# Mutating a minibinder against a Panacea domain

The site on this antitoxin SocA-like Panacea domain-containing protein posed a problem of mixed chemistry. Aromatic and aliphatic side chains lay among basic residues and polar loops, so a binder had to cover greasy surface while satisfying nearby charges and hydrogen-bonding groups. All complexes were modelled, and all binding outcomes were predicted from them rather than measured.

Target sequence: MSGYDALNVSNNILERSFRENTPVSPMKLQKILYFAAAEYAKATGRPLLDGNFEAWQYGPVLRSVYSEFKGYGARPITSYSTDARGVASIIREDQDPALATVLDKVWRGTKGRSAVELSRDTHAPGSAWSSAYRRGGNSRIDFDDMRSDESYVPLLGFNA

Starting binder, the first baseline: STEELLRGLPDGSGPMRFTLSSPEKAEAFREALRRLAGERAESVRDGNVVELKADLDVIRENAEELKEAIRKYVEDEDNRDEDLFFIEMLTQ

The 92-residue binder made most of its contacts through helix 4. Its Asp78 formed salt bridges with target Arg63 and Lys70, its Asp83 hydrogen-bonded to target Tyr58, and its Phe86 rested against target Met27, Tyr58 and Val116.

## Met16Thr and Arg17Val

With Met16Thr and Arg17Val in strand 1, predicted binding was far weaker. Binder Met16 had only grazed the target, whereas Arg17 had hydrogen-bonded to target Tyr133 and, through a backbone bond, to Gln57. Valine cannot make side-chain hydrogen bonds, a possible cost, but the mutant could not be placed reliably.

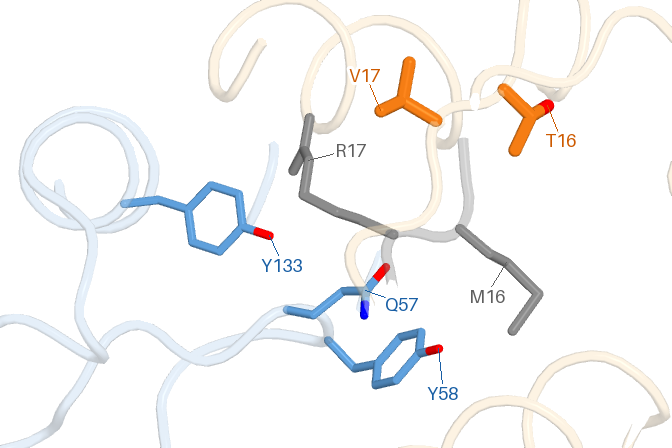
Arg17Val and Met16Thr, laid onto the earlier pose near Gln57, Tyr58 and Tyr133, with old side chains gray, new ones orange and target residues blue. Dashes in these pictures mark polar contacts in a single prediction; the discussion ignores those that don't recur across predictions.

## Glu82Ala and Phe85Tyr

The helix 4 mutant Glu82Ala with Phe85Tyr ranked far lower. Alanine still touched target Trp56 and Tyr58. Tyrosine reached beyond target Gly73 to Ala74 and hydrogen-bonded to Ser25 and the Met27 backbone. However, the binder shifted and its Asp78 lost target Tyr66, suggesting that the new bonds came at the expense of the wider fit.

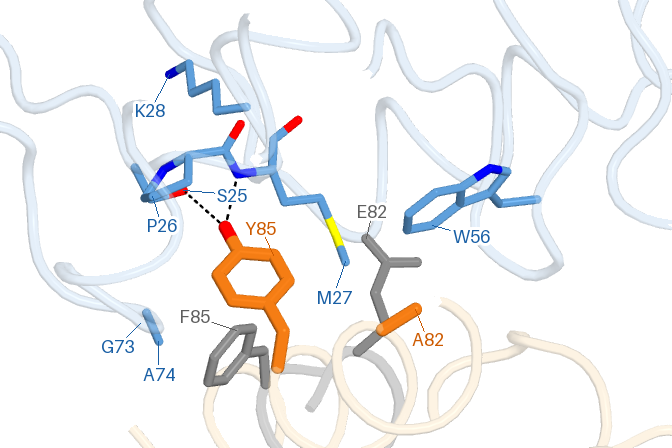
Phe85Tyr and Glu82Ala with target Ser25, Met27, Trp56, Gly73 and Ala74.

## Asp57Glu and Glu75Asp

Asp57Glu in helix 3 and Glu75Asp in a loop gave a poorer predicted binder. Both kept their charge, and neither position held steady contact with the target before or after. Binder Asp83 even gained a hydrogen bond to target Gln57, so the contacts left the decline unexplained.

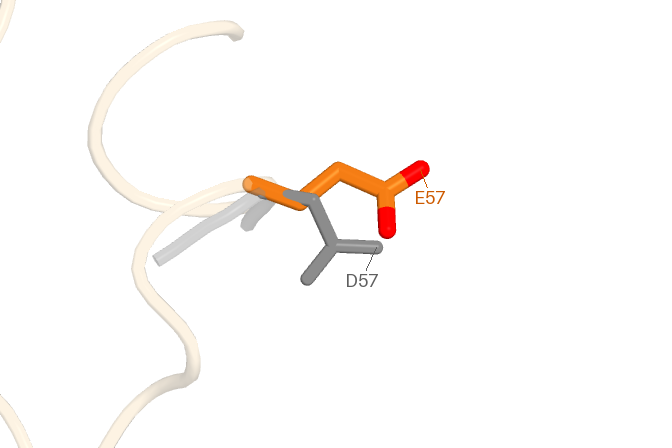
Asp57Glu, with no target residue close enough to draw.

## Glu82Gln and Glu88Leu

The modelled interaction got much weaker with Glu82Gln and Glu88Leu, which removed two negative charges from helix 4. Glutamine kept the contacts with target Trp56 and Tyr58, and leucine the one with Ala74. The binder moved, though, and its Phe86 lost target Met27, which may have loosened the hydrophobic center of the interface.

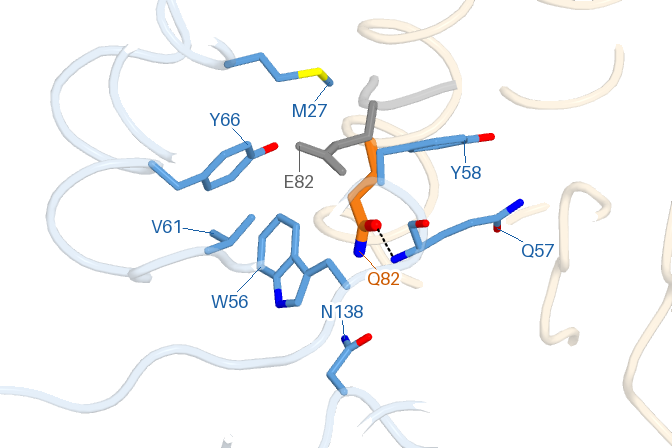
Glu82Gln among target Met27, Trp56, Tyr58 and Tyr66.

## Phe86Tyr and Gln92Met

Phe86Tyr in helix 4 and Gln92Met at the C-terminus were predicted to weaken binding greatly. No dependable pose emerged. Binder Gln92 had merely brushed target Ala74, while Phe86 had lain against target Met27, Tyr58 and Val116. A hydroxyl might fit poorly in that largely nonpolar patch, though it was not tested alone.

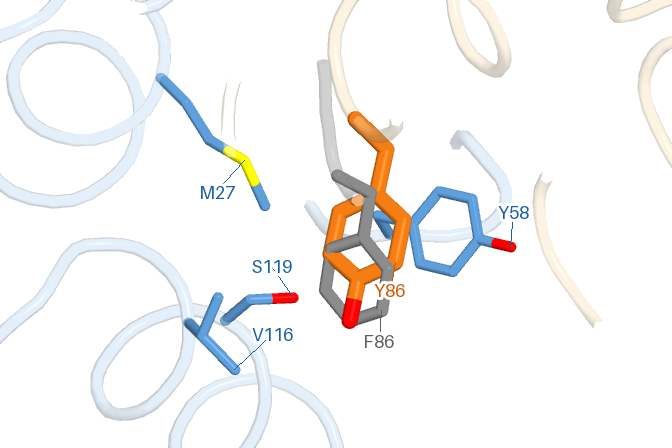
Phe86Tyr beside target Met27, Tyr58, Val116 and Ser119.

## Glu82Met and Phe85Asp

Glu82Met with Phe85Asp left predicted binding about the same, and the baseline was retained. Flexible, nonpolar methionine kept target Trp56 and Tyr58 and added Tyr66, while aspartate still touched Gly73. Neither original side chain was therefore indispensable. The pair preserved the net charge of helix 4, so one mutation may have compensated for the other.

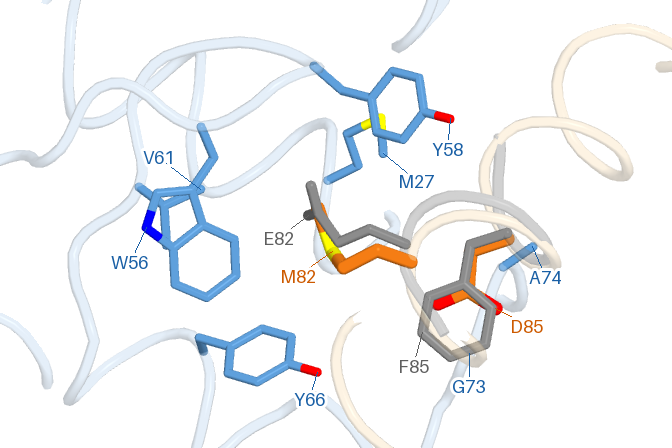
Glu82Met and Phe85Asp near target Trp56, Tyr58, Tyr66 and Gly73.

## Arg17Gln and Glu82Arg

Combining Arg17Gln in strand 1 with Glu82Arg in helix 4 made a far poorer predicted binder. Its placement was uncertain. Glutamine shortened the side chain that had reached target Tyr133, and arginine reversed the charge beside target Trp56 and Tyr58. Either could have mattered, particularly on a site that already carried positive charge.

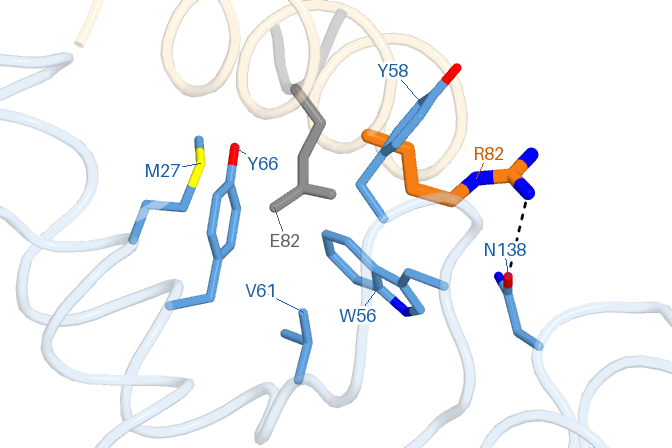
Glu82Arg with target Trp56, Tyr58, Val61 and Tyr66.

## Glu82Asp and Phe85Leu

Predicted binding was much weaker for Glu82Asp with Phe85Leu. The model settled on no trustworthy arrangement. Aspartate kept the charge but offered less chain to lay against target Trp56 and Tyr58, and leucine removed the ring beside Gly73. Since aspartate had been tolerated at binder position 85, losing that ring seemed an insufficient explanation.

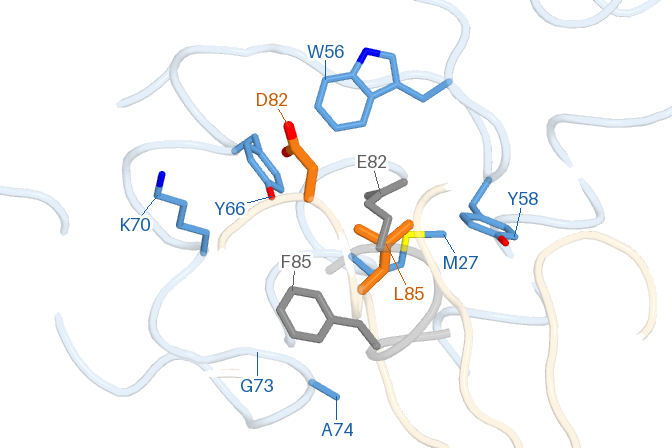
Phe85Leu and Glu82Asp near target Trp56, Tyr58, Lys70 and Gly73.

## Leu56Phe and Glu75Pro

Leu56Phe in helix 3 and Glu75Pro in a loop were predicted to strengthen binding, and this mutant became the baseline. Leucine had made no steady target contact, but the larger phenylalanine reached target Val116, plausibly extending the hydrophobic interface. Proline, like the glutamate before it, stayed clear of the target, although it may have stiffened the loop. Binder Glu82 also gained contact with target Tyr66, and binder Asp83 packed against Tyr58.

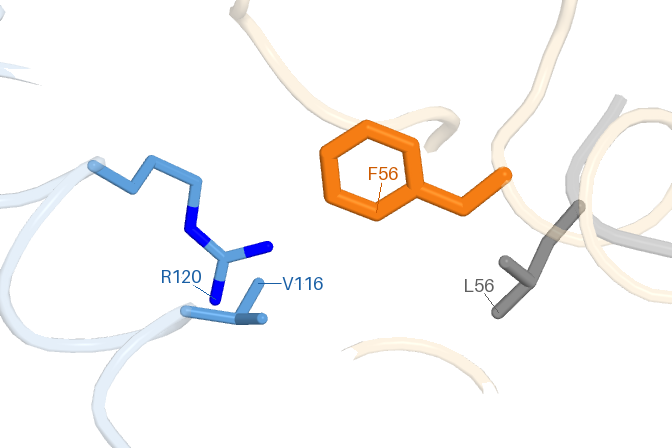
Leu56Phe beside target Val116 and Arg120.

## Glu82Lys and Phe85Met

Against the new baseline, Glu82Lys with Phe85Met in helix 4 ranked much lower. Methionine kept target Gly73 and added Met27, but lysine lost Tyr66, and binder Phe56 came away from target Val116. As with arginine, a positive charge at position 82 may have been unsuited to this basic site.

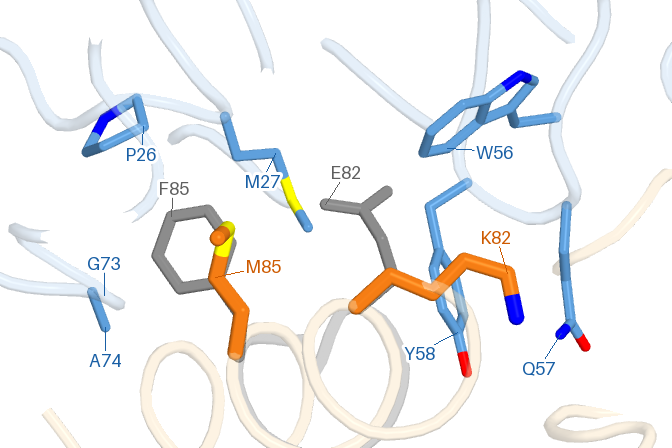
Glu82Lys and Phe85Met with target Met27, Trp56, Tyr58 and Gly73.

## Met16Gln and Glu82Trp

The modelled interaction got weaker with Met16Gln in strand 1 and Glu82Trp in helix 4. Glutamine kept the contact that methionine now made with target Tyr58 and added a hydrogen bond. Tryptophan spread beyond the target's aromatic cluster to Pro26, Met27, Gln30 and Val61. The pose shifted, hinting that the large ring gained these contacts by displacing the binder.

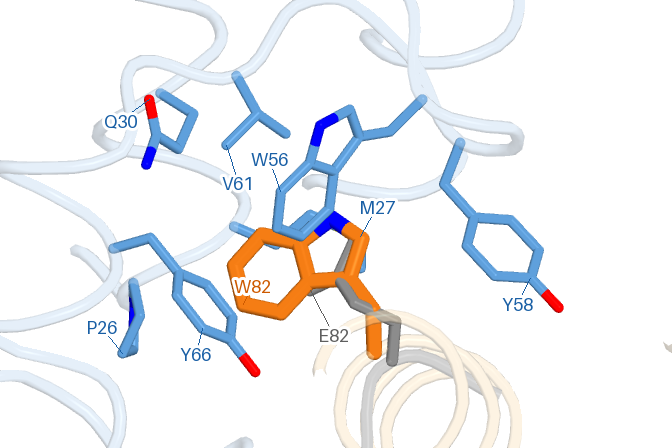
Glu82Trp among target Pro26, Met27, Gln30, Trp56, Tyr58, Val61 and Tyr66.

## Met89Glu and Thr91Ile

Met89Glu and Thr91Ile, late in helix 4, gave a better predicted binder and were carried forward. Glutamate kept methionine's contacts with target Ala74 and Ala115, touched Met27 and hydrogen-bonded to Ser25. A carbon chain with a polar tip appeared to suit this mixed surface. Position 91 had no steady target contact either way, but an indirect contribution remained possible. The gain came despite lost packing by binder Glu82, Asp83 and Glu88 against target Tyr66, Tyr58 and Ala74, respectively.

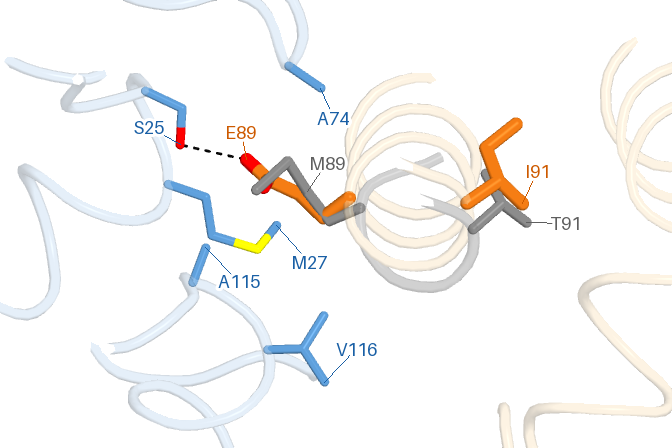
Met89Glu and Thr91Ile with target Ser25, Met27, Ala74, Ala115 and Val116.

## Arg7Leu and Gly8Asn

Predicted binding was weaker after Arg7Leu in helix 1 and Gly8Asn in the following loop. Neither position steadily engaged the target in either form. Binder Asp83 and Glu88 regained their packing, but Phe56 lost target Val116. Replacing a flexible glycine might have altered the binder's shape, though the contacts revealed no direct cause.

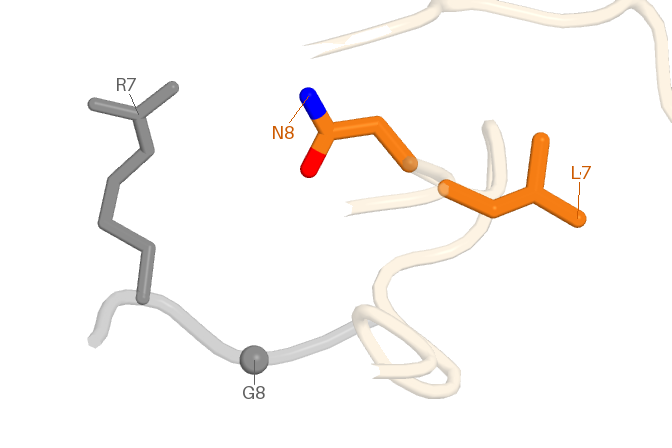
Arg7Leu and Gly8Asn, with the old binder laid onto the new pose and no target residue close enough to draw.

## Phe85Trp and Glu89Asp

Phe85Trp with Glu89Asp in helix 4 ranked about level with the baseline and was not adopted. Tryptophan extended from target Gly73 to Tyr66 and Lys70. The shorter aspartate gave up target Ser25, Met27 and Ala74 but hydrogen-bonded to the backbone of Ala115 and Val116. Binder Asp78 lost its salt bridge to target Arg63, so gains and losses may have cancelled.

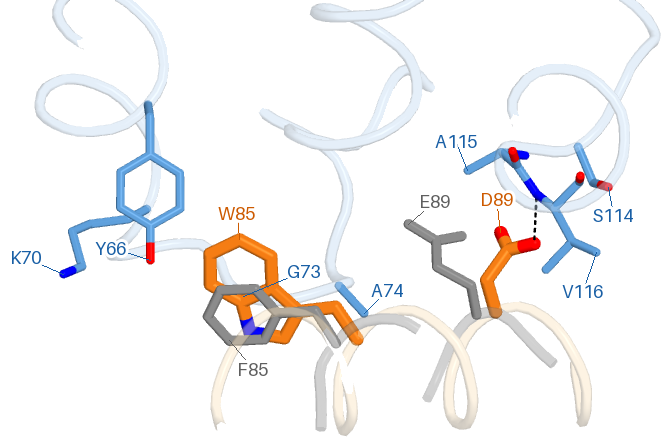
Glu89Asp and Phe85Trp near target Tyr66, Lys70, Gly73, Ala115 and Val116.

## Glu82Tyr and Leu90Phe

Two new rings on helix 4, Glu82Tyr and Leu90Phe, were predicted to weaken binding sharply. Tyrosine added target Met27, Val61 and Tyr66 to its contacts, while phenylalanine touched only Val116, as leucine had. Binder Asp78 lost both target Trp56 and the Arg63 salt bridge, suggesting that the added bulk disturbed the neighboring fit.

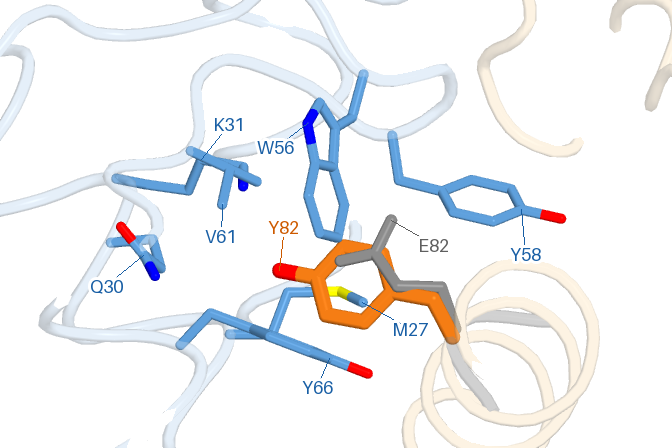
Glu82Tyr among target Met27, Trp56, Tyr58, Val61 and Tyr66.

## What this target wants from a binder

The best design carried Leu56Phe, Glu75Pro, Met89Glu and Thr91Ile. It ranked far higher than the start, and its interface was modelled with confidence.

Final binder: STEELLRGLPDGSGPMRFTLSSPEKAEAFREALRRLAGERAESVRDGNVVELKADFDVIRENAEELKEAIRKYVPDEDNRDEDLFFIEELIQ

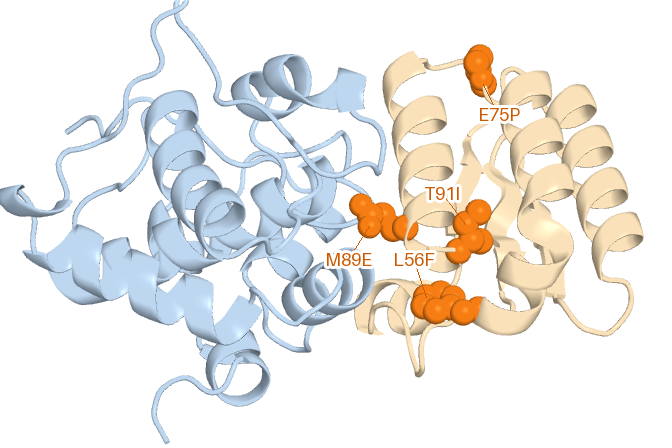
The final complex, with the target pale blue, the binder pale orange and side chains that differ from the start as orange spheres.

The predictions favored a hydrophobic center, with binder Phe86 against target Met27, Tyr58 and Val116, and binder Phe56 and Leu90 also covering Val116. Acidic residues flanked it: binder Asp78 paired with target Arg63 and Tyr66, binder Asp83 with target Tyr58, and a carboxylate at binder position 89 with target Ser25 or the nearby backbone. Asp78 and Asp83 were never mutated, so their importance was inferred from contacts. Binder Arg17 kept its backbone hydrogen bond to target Gln57, and both mutants replacing it ranked far lower.

Beside target Trp56 and Tyr58, binder position 82 did best with an unbranched, medium-length side chain, either glutamate or methionine paired with Asp85. Position 85 accepted phenylalanine, aspartate or tryptophan, given suitable partners. The predictions disfavored mutants with short, basic, amide or aromatic residues at 82, or a hydroxyl on the ring at 86, although every mutation came paired and none was isolated. Extra contacts did not raise predicted binding when the binder shifted or Asp78 lost its partners.